The binder covered a largely helical surface of the Fe2+/Zn2+ uptake regulation protein from Bacillota, where exposed tyrosines and small residues lay among arginines and lysines. It was a 94-residue minibinder with three helices.

Target sequence: MRKEMIIQRLKERGCRITKQRLLLLDIILEEDCCCCKEIYYKASKKDQNIGPATVYRMINTLEEIGAITRRSTFTVNLPPEEEKTAV

Starting binder sequence: SLRRRLNREEQREYIKDQEKLIKNFKKFLEKAEEYLEEREKQGEQEEQEEQEEQEEQNEEEEDIREIVEKDPGKVEEYKQEFQEWKEEFEELKS

Co-folded model of the target and the binder:
């Protein structure tokens, strides 16, 4: 639902949809992460090979497309206006 | 939070995990700073058209490069956040 909309926007920007980026998206959307390093920690538990640049670049990209709002990397906007008002 | 529910063994694992992440983040910042310095030293010489390197490049290094090129100021921001992270971690260990 919301995840597929975000994936579509990422593809429109030319971003490759890798397994690691999908993992990050799931963590960001479904878990209560308070900051970027917590997202990195949770991702590393699920994929031991994920690196910090991948994590932080993904966060930056999601911020650029408006999928998240950075407030000391504390809060993802839930629900995004696009999910509810688009219906 | 998860830390408040961890037994002693789980707390040791968390600390080990954090040490690994901190080490990897330090390497990330070192690479980013190297790239930033090279970019600044060569900014006047015009960007050399890097040949299409077909070599197996780490996806992580590609992401480092994109971060620096898109917003060089992010490197300093991440350095400040990393310093705070290290301080918090040392307090946790003590």
């Amino acid at each position: 639902m919301r995840k597929e909309m975000i994936i579509q926007r990422l593809k429109e920007r030319g971003c490759r949809i890798t397994k690691q980026r999908l993992l990050l998206l799931d963590i960001i959307l479904e878990e209560d992460c308070c900051c970027c390093k917590e997202i990195y920690y949770k991702a590393s538990k699920k994929d031991q090979n994920i690196g910090p640049a991948t994590v932080y670049r993904m966060i930056n990209t999601l911020e650029e497309i408006g999928a998240i709002t950075r407030r000391s990397t504390f809060t993802v906007n839930l629900p995004p206006e696009e999910e509810k008002t688009a219906v | 939070s998860l830390r408040r529910r961890l037994n002693r063994e789980e707390q040791r694992e968390y600390i080990k995990d954090q040490e690994k992440l901190i080490k990897n983040f330090k390497k990330f910042l070192e690479k980013a700073e190297e790239y930033l310095e090279e970019r600044e030293k060569q900014g006047e010489q015009e960007e050399q058209e890097e040949q299409e390197e077909q070599e197996e490049q780490n996806e992580e290094e590609e992401d480092i490069r994109e971060i620096v090129e898109k917003d060089p100021g992010k490197v300093e921001e991440y350095k400040q956040e990393f310093q705070e992270w290290k301080e918090e971690f040392e307090e946790l260990k003590s």

All structures and all effects on binding came from computation, not experiment. Each step was compared with the working design, the best one so far, and only changes that improved on it were carried forward. Changes always refer to binder residues.

## Step 1

L21I/I67H/E77M/E88L altered all three helices. L21 had rested on target Y40 and Y41, and I67 on target A53 and R57, while E77 and E88 had paired with target R70 and K37, respectively. The predicted effect was strongly negative. No reliable complex could be modelled, so the responsible change remained unknown.

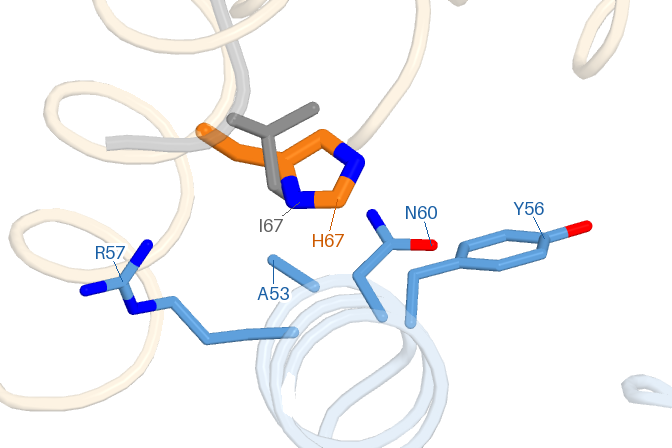
I67H near target A53, Y56, R57 and N60, with the old side chain in gray, the new one in orange and target residues in blue. Here and below, any dashes link polar atoms that lie close in one sampled model; the text counts only contacts that most of the models share.

## Step 2

W85F shrank a third-helix ring that had lain against target K37 and Y40. A large predicted loss followed. F85 reached only K37, and although binder N24 gained a hydrogen bond to target Y40, the broader tryptophan was probably better suited to spanning both residues.

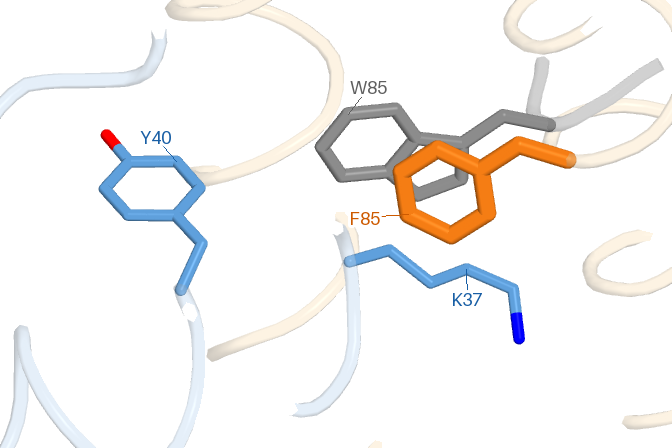
W85F beside target K37 and Y40.

## Step 3

K74R exchanged one positive side chain for another in the third helix, close to the similarly charged target R70. Predicted binding was essentially unchanged. R74 touched target N60 and formed a salt bridge with target E63, but remained near R70, where repulsion may have limited any benefit.

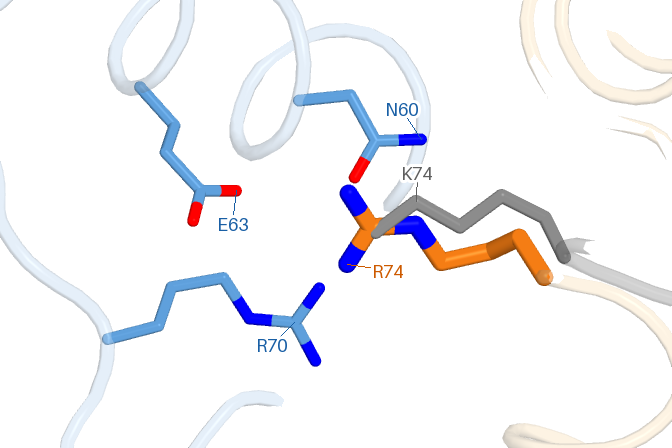
K74R with target N60, E63 and R70.

## Step 4

In Q11L/E40K/E66F/K86Q, only E66, in the second helix, had held a steady contact, lying along target R57 in a salt bridge. The predicted effect was negative. The binder shifted, F66 had no lasting partner, and binder E60 lost contacts with target G51 and A53. The shift could not be traced to any one change.

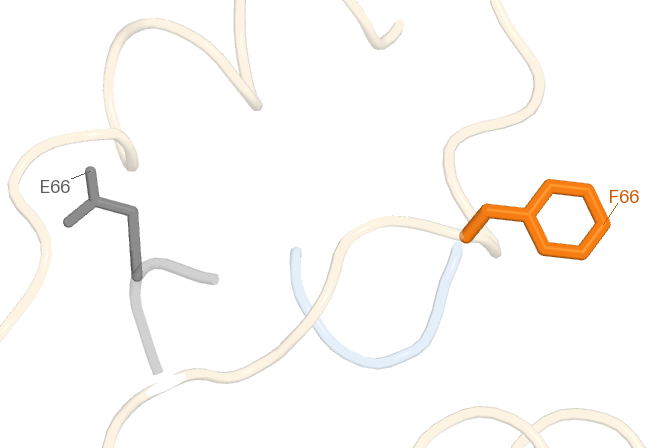
E66F, with the old binder laid onto the new pose and no target residue near enough to draw.

## Step 5

E66F was then tested alone, again removing the carboxylate paired with target R57. It was neutral in the prediction. F66 lay against R57, so ring packing plausibly made up for the salt bridge. The previous loss therefore appeared to require at least one of the other changes.

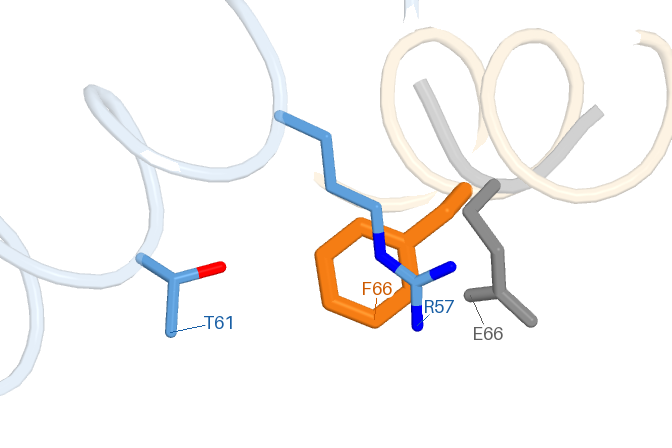
E66F beside target R57 and T61.

## Step 6

L21V/F25M/E59Y/W85E changed the residues covering target Y40 and Y41 (L21), P52 and Y56 (F25), and K37 and Y40 (W85); E59 had only grazed target T18. The result was a predicted loss. M25 moved off P52 toward target C36, K37 and Y40, while E85 left Y40 and hydrogen-bonded to the backbone of C36 and K37. Binder E60 lost its hydrogen bonds to target T54, suggesting that new contacts came at the expense of established ones.

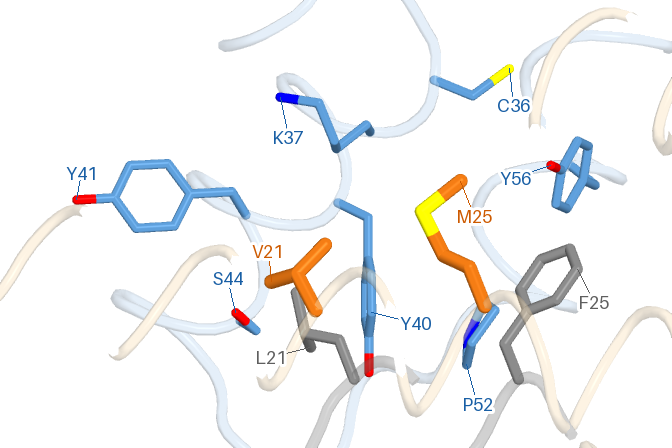
F25M and L21V among target K37, Y40, Y41, P52 and Y56.

## Step 7

D17Y/L21H/F25M/K74S mainly concerned the first helix. D17 had touched target Y41 and paired with K45, L21 and F25 had covered the target's tyrosines and P52, and K74 had sat near target R70. The prediction showed a large loss. Y17 lay against target Y41, S44 and K45 without a salt bridge, H21 reached only Y40, and S74 touched nothing steadily. Lost charge pairing and poorer packing may both have contributed.

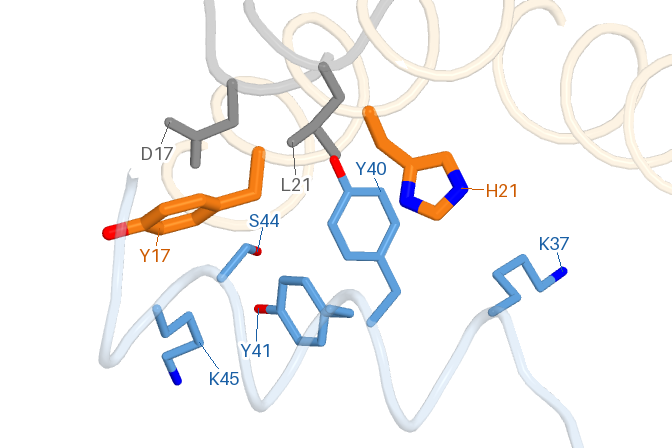
L21H and D17Y facing target Y40, Y41, S44 and K45.

## Step 8

E66Y placed a tyrosine where glutamate had paired with target R57. The predicted effect was positive, and Y66 entered the working design. Its ring packed against R57, an arrangement that can favor aromatic groups beside a positive charge. Phenylalanine had done likewise without benefit, so the hydroxyl may have mattered, although no contact explained the difference.

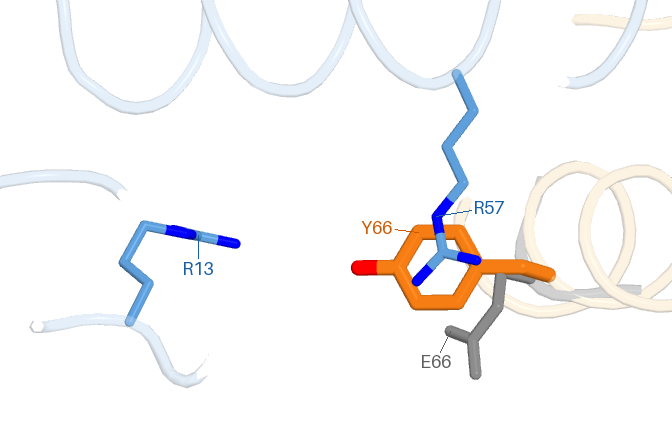
E66Y with target R13 and R57.

## Step 9

F25M, now alone, replaced the first-helix ring lying on target P52 and Y56. This gave a predicted loss. M25 kept both partners and also reached target Y40, but a flexible chain probably fitted against proline and tyrosine less well than a flat ring.

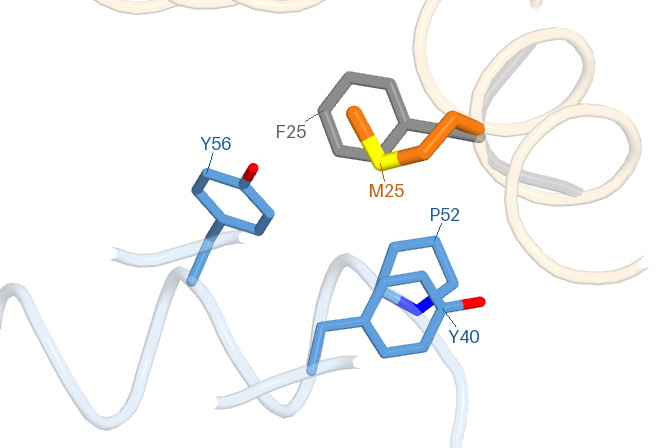
F25M among target Y40, P52 and Y56.

## Step 10

K27T/D71E/E81D/S94Q involved E81, which had paired with target R70, and three residues without steady contacts. A predicted gain resulted, and all four changes were kept. E71, in the loop before the third helix, hydrogen-bonded to target N60 despite lying near the negative target E64, whereas D81 no longer reached R70. Elsewhere, binder E59 gained a hydrogen bond to target T18 and a salt bridge with R21. These bonds may have outweighed those lost, but no change was isolated.

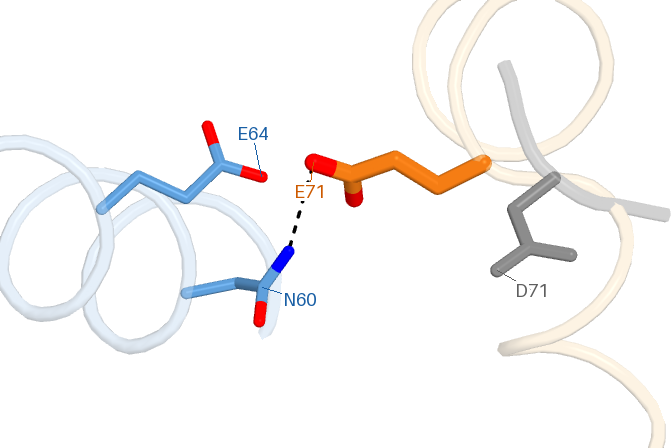
D71E near target N60 and E64.

## Step 11

D17P/E59Q/E60A/D63E altered D17, the partner of target K45, and an acidic cluster in the second helix. There, E59 had engaged target T18 and R21, E60 had hydrogen-bonded to the backbone of target A53 and T54, and D63 had bridged target R21 and R57. The predicted loss was large. The binder moved, Q59 and A60 lost steady contact, and E63 retained only R57. Dismantling the cluster was a likely cause, though proline may also have disturbed the first helix.

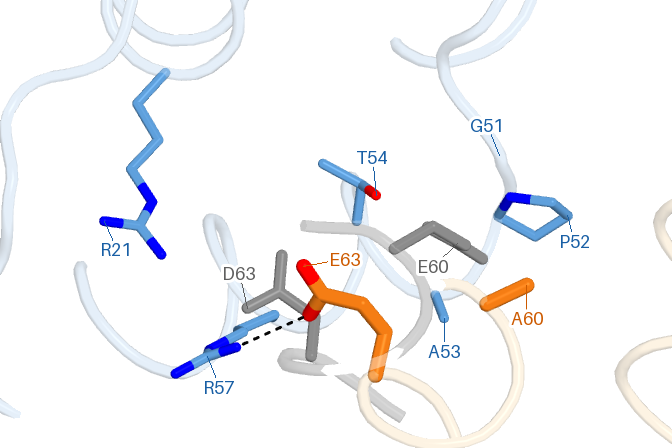
D63E and E60A near target R21, A53, T54 and R57.

## Step 12

Before Y14F/F28L/E59S/E84Q, Y14 had packed against target Y41, F28 against target P52 and A53, and E59 had bonded to target T18 and R21; E84 had no steady partner. The effect was predicted to be strongly negative. F14 and L28 kept their partners, but S59 only brushed target Q20 and T54, and binder F25 left P52. Serine's short reach and lack of charge offered one possible explanation.

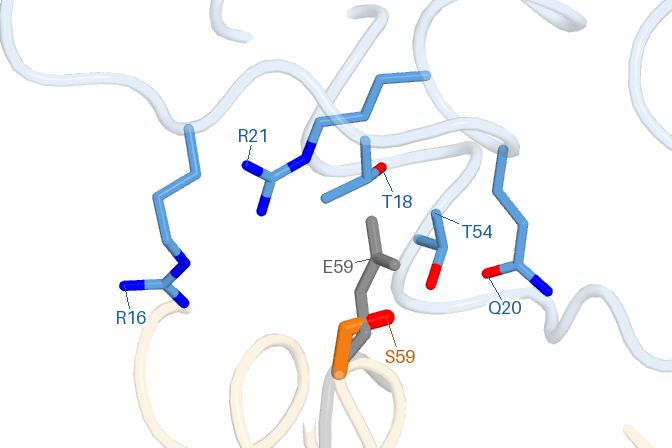
E59S with target R16, T18, Q20, R21 and T54.

## Step 13

D17W/E60Y/E62P/E77M removed four acids. D17, E62 and E77 had paired with target K45, R16 and R70, respectively, and E60 had bonded to target A53 and T54. A large predicted loss ensued. W17 hydrogen-bonded to target S44 and M77 lay against R70, but Y60 found no steady partner. Packing apparently could not replace the charged contacts, and P62 may have distorted the second helix.

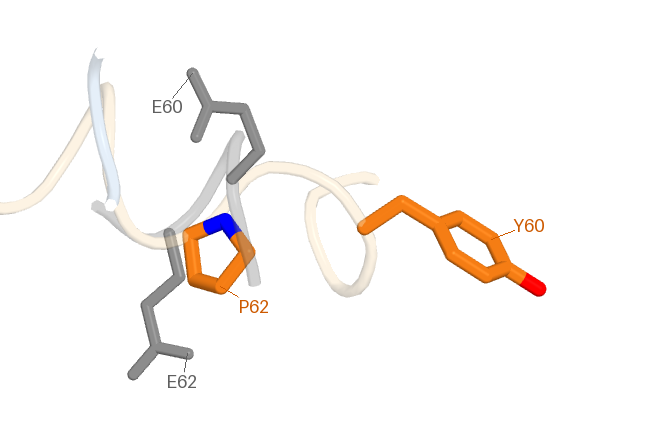
E60Y and E62P, with the old binder laid onto the new pose and no target residue near enough to draw.

## Step 14

E84A trimmed a third-helix residue that had no steady contact with the target. The prediction hardly moved. A84 also had no partner, consistent with a position contributing little to the interface.

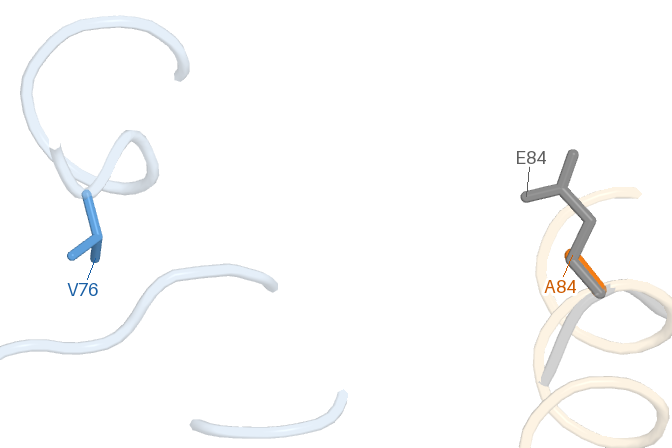
E84A near target V76.

## Step 15

F28L/E60Q/Y78F/D81S changed the rings on target P52 and A53 (F28) and Y56 (Y78), the acid bonded to target A53 and T54 (E60), and the unengaged D81. The predicted effect was sharply negative. The model gave no dependable placement of the binder. Glutamine lacks the charge that suits exposed backbone amides, but its role could not be separated from the others.

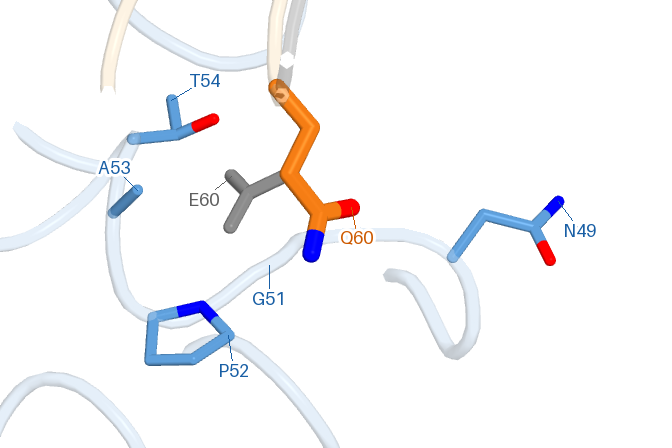
E60Q near target G51, P52, A53 and T54.

## Step 16

Y14H/L21I/E59R/E84R replaced Y14 and L21, which had shared target Y41, along with E59, the partner of target T18 and R21, and the unengaged E84. Together they produced a large predicted loss. I21 kept target Y40 and Y41, but H14 lost contact and R59 merely skimmed the surface. Binder E62 and D63 also lost salt bridges to target R16 and R21, perhaps because an arginine was repelled by this basic patch.

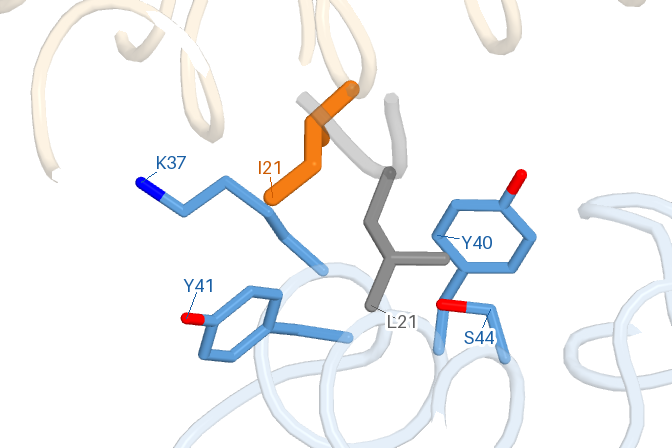
L21I with target K37, Y40, Y41 and S44.

## Step 17

K41R exchanged a first-helix lysine that had made no steady target contact. The predicted effect was negligible. Binder R41 likewise stayed clear of the target, presumably leaving the interface as it was.

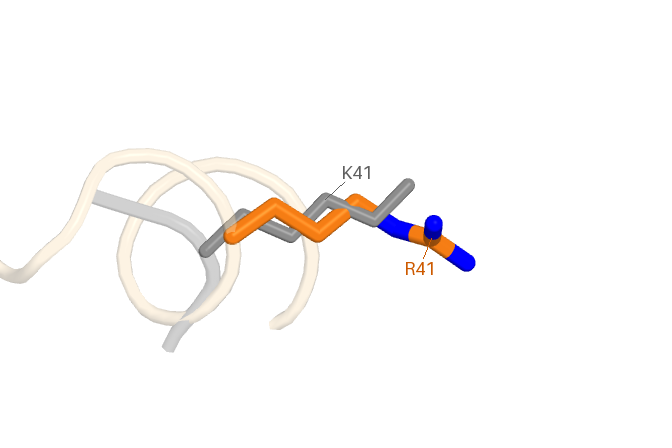
K41R, with no target residue near enough to draw.

## Final design and preferences of the target

The best design, from step 10, carried K27T/E66Y/D71E/E81D/S94Q. Its interface was modelled with confidence, and it was predicted to bind better than the starting design.

Final binder sequence: SLRRRLNREEQREYIKDQEKLIKNFKTFLEKAEEYLEEREKQGEQEEQEEQEEQEEQNEEEEDIRYIVEKEPGKVEEYKQDFQEWKEEFEELKQ

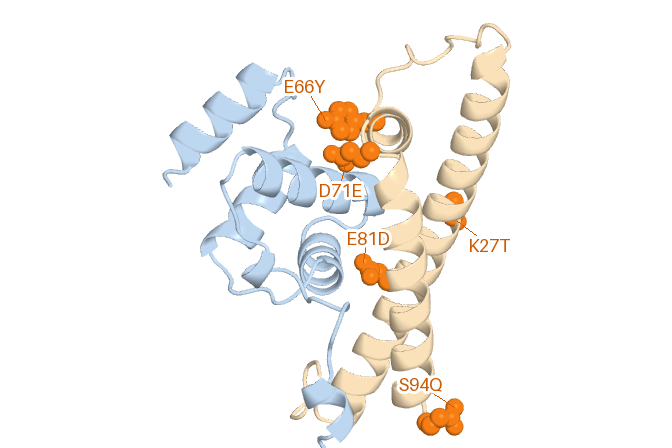
The final complex, with the target in pale blue, the binder in pale orange and side chains differing from the start as orange spheres.

The predictions favored an acidic second helix, with binder E59, E62 and D63 facing target R16, R21 and R57, and E60 accepting hydrogen bonds from target A53 and T54. They also favored hydrophobic cover for target Y40, Y41, P52 and Y56, supplied by binder Y14, L21, F25, F28, Y78 and W85. Around these, binder D17, E77 and E88 paired with target K45, R70 and K37, and E71 reached target N60.

Single changes gave the clearest guidance, supporting phenylalanine at binder position 25, tryptophan at 85 and tyrosine at 66, while positions 41, 74 and 84 tolerated the substitutions tried alone. Evidence for the acids and the other hydrophobic residues came only from combined changes. On that weaker basis, the predictions argued against removing or reversing the charges at binder positions 59 and 60, placing proline in the contacting helices, or giving up established polar contacts for extra packing.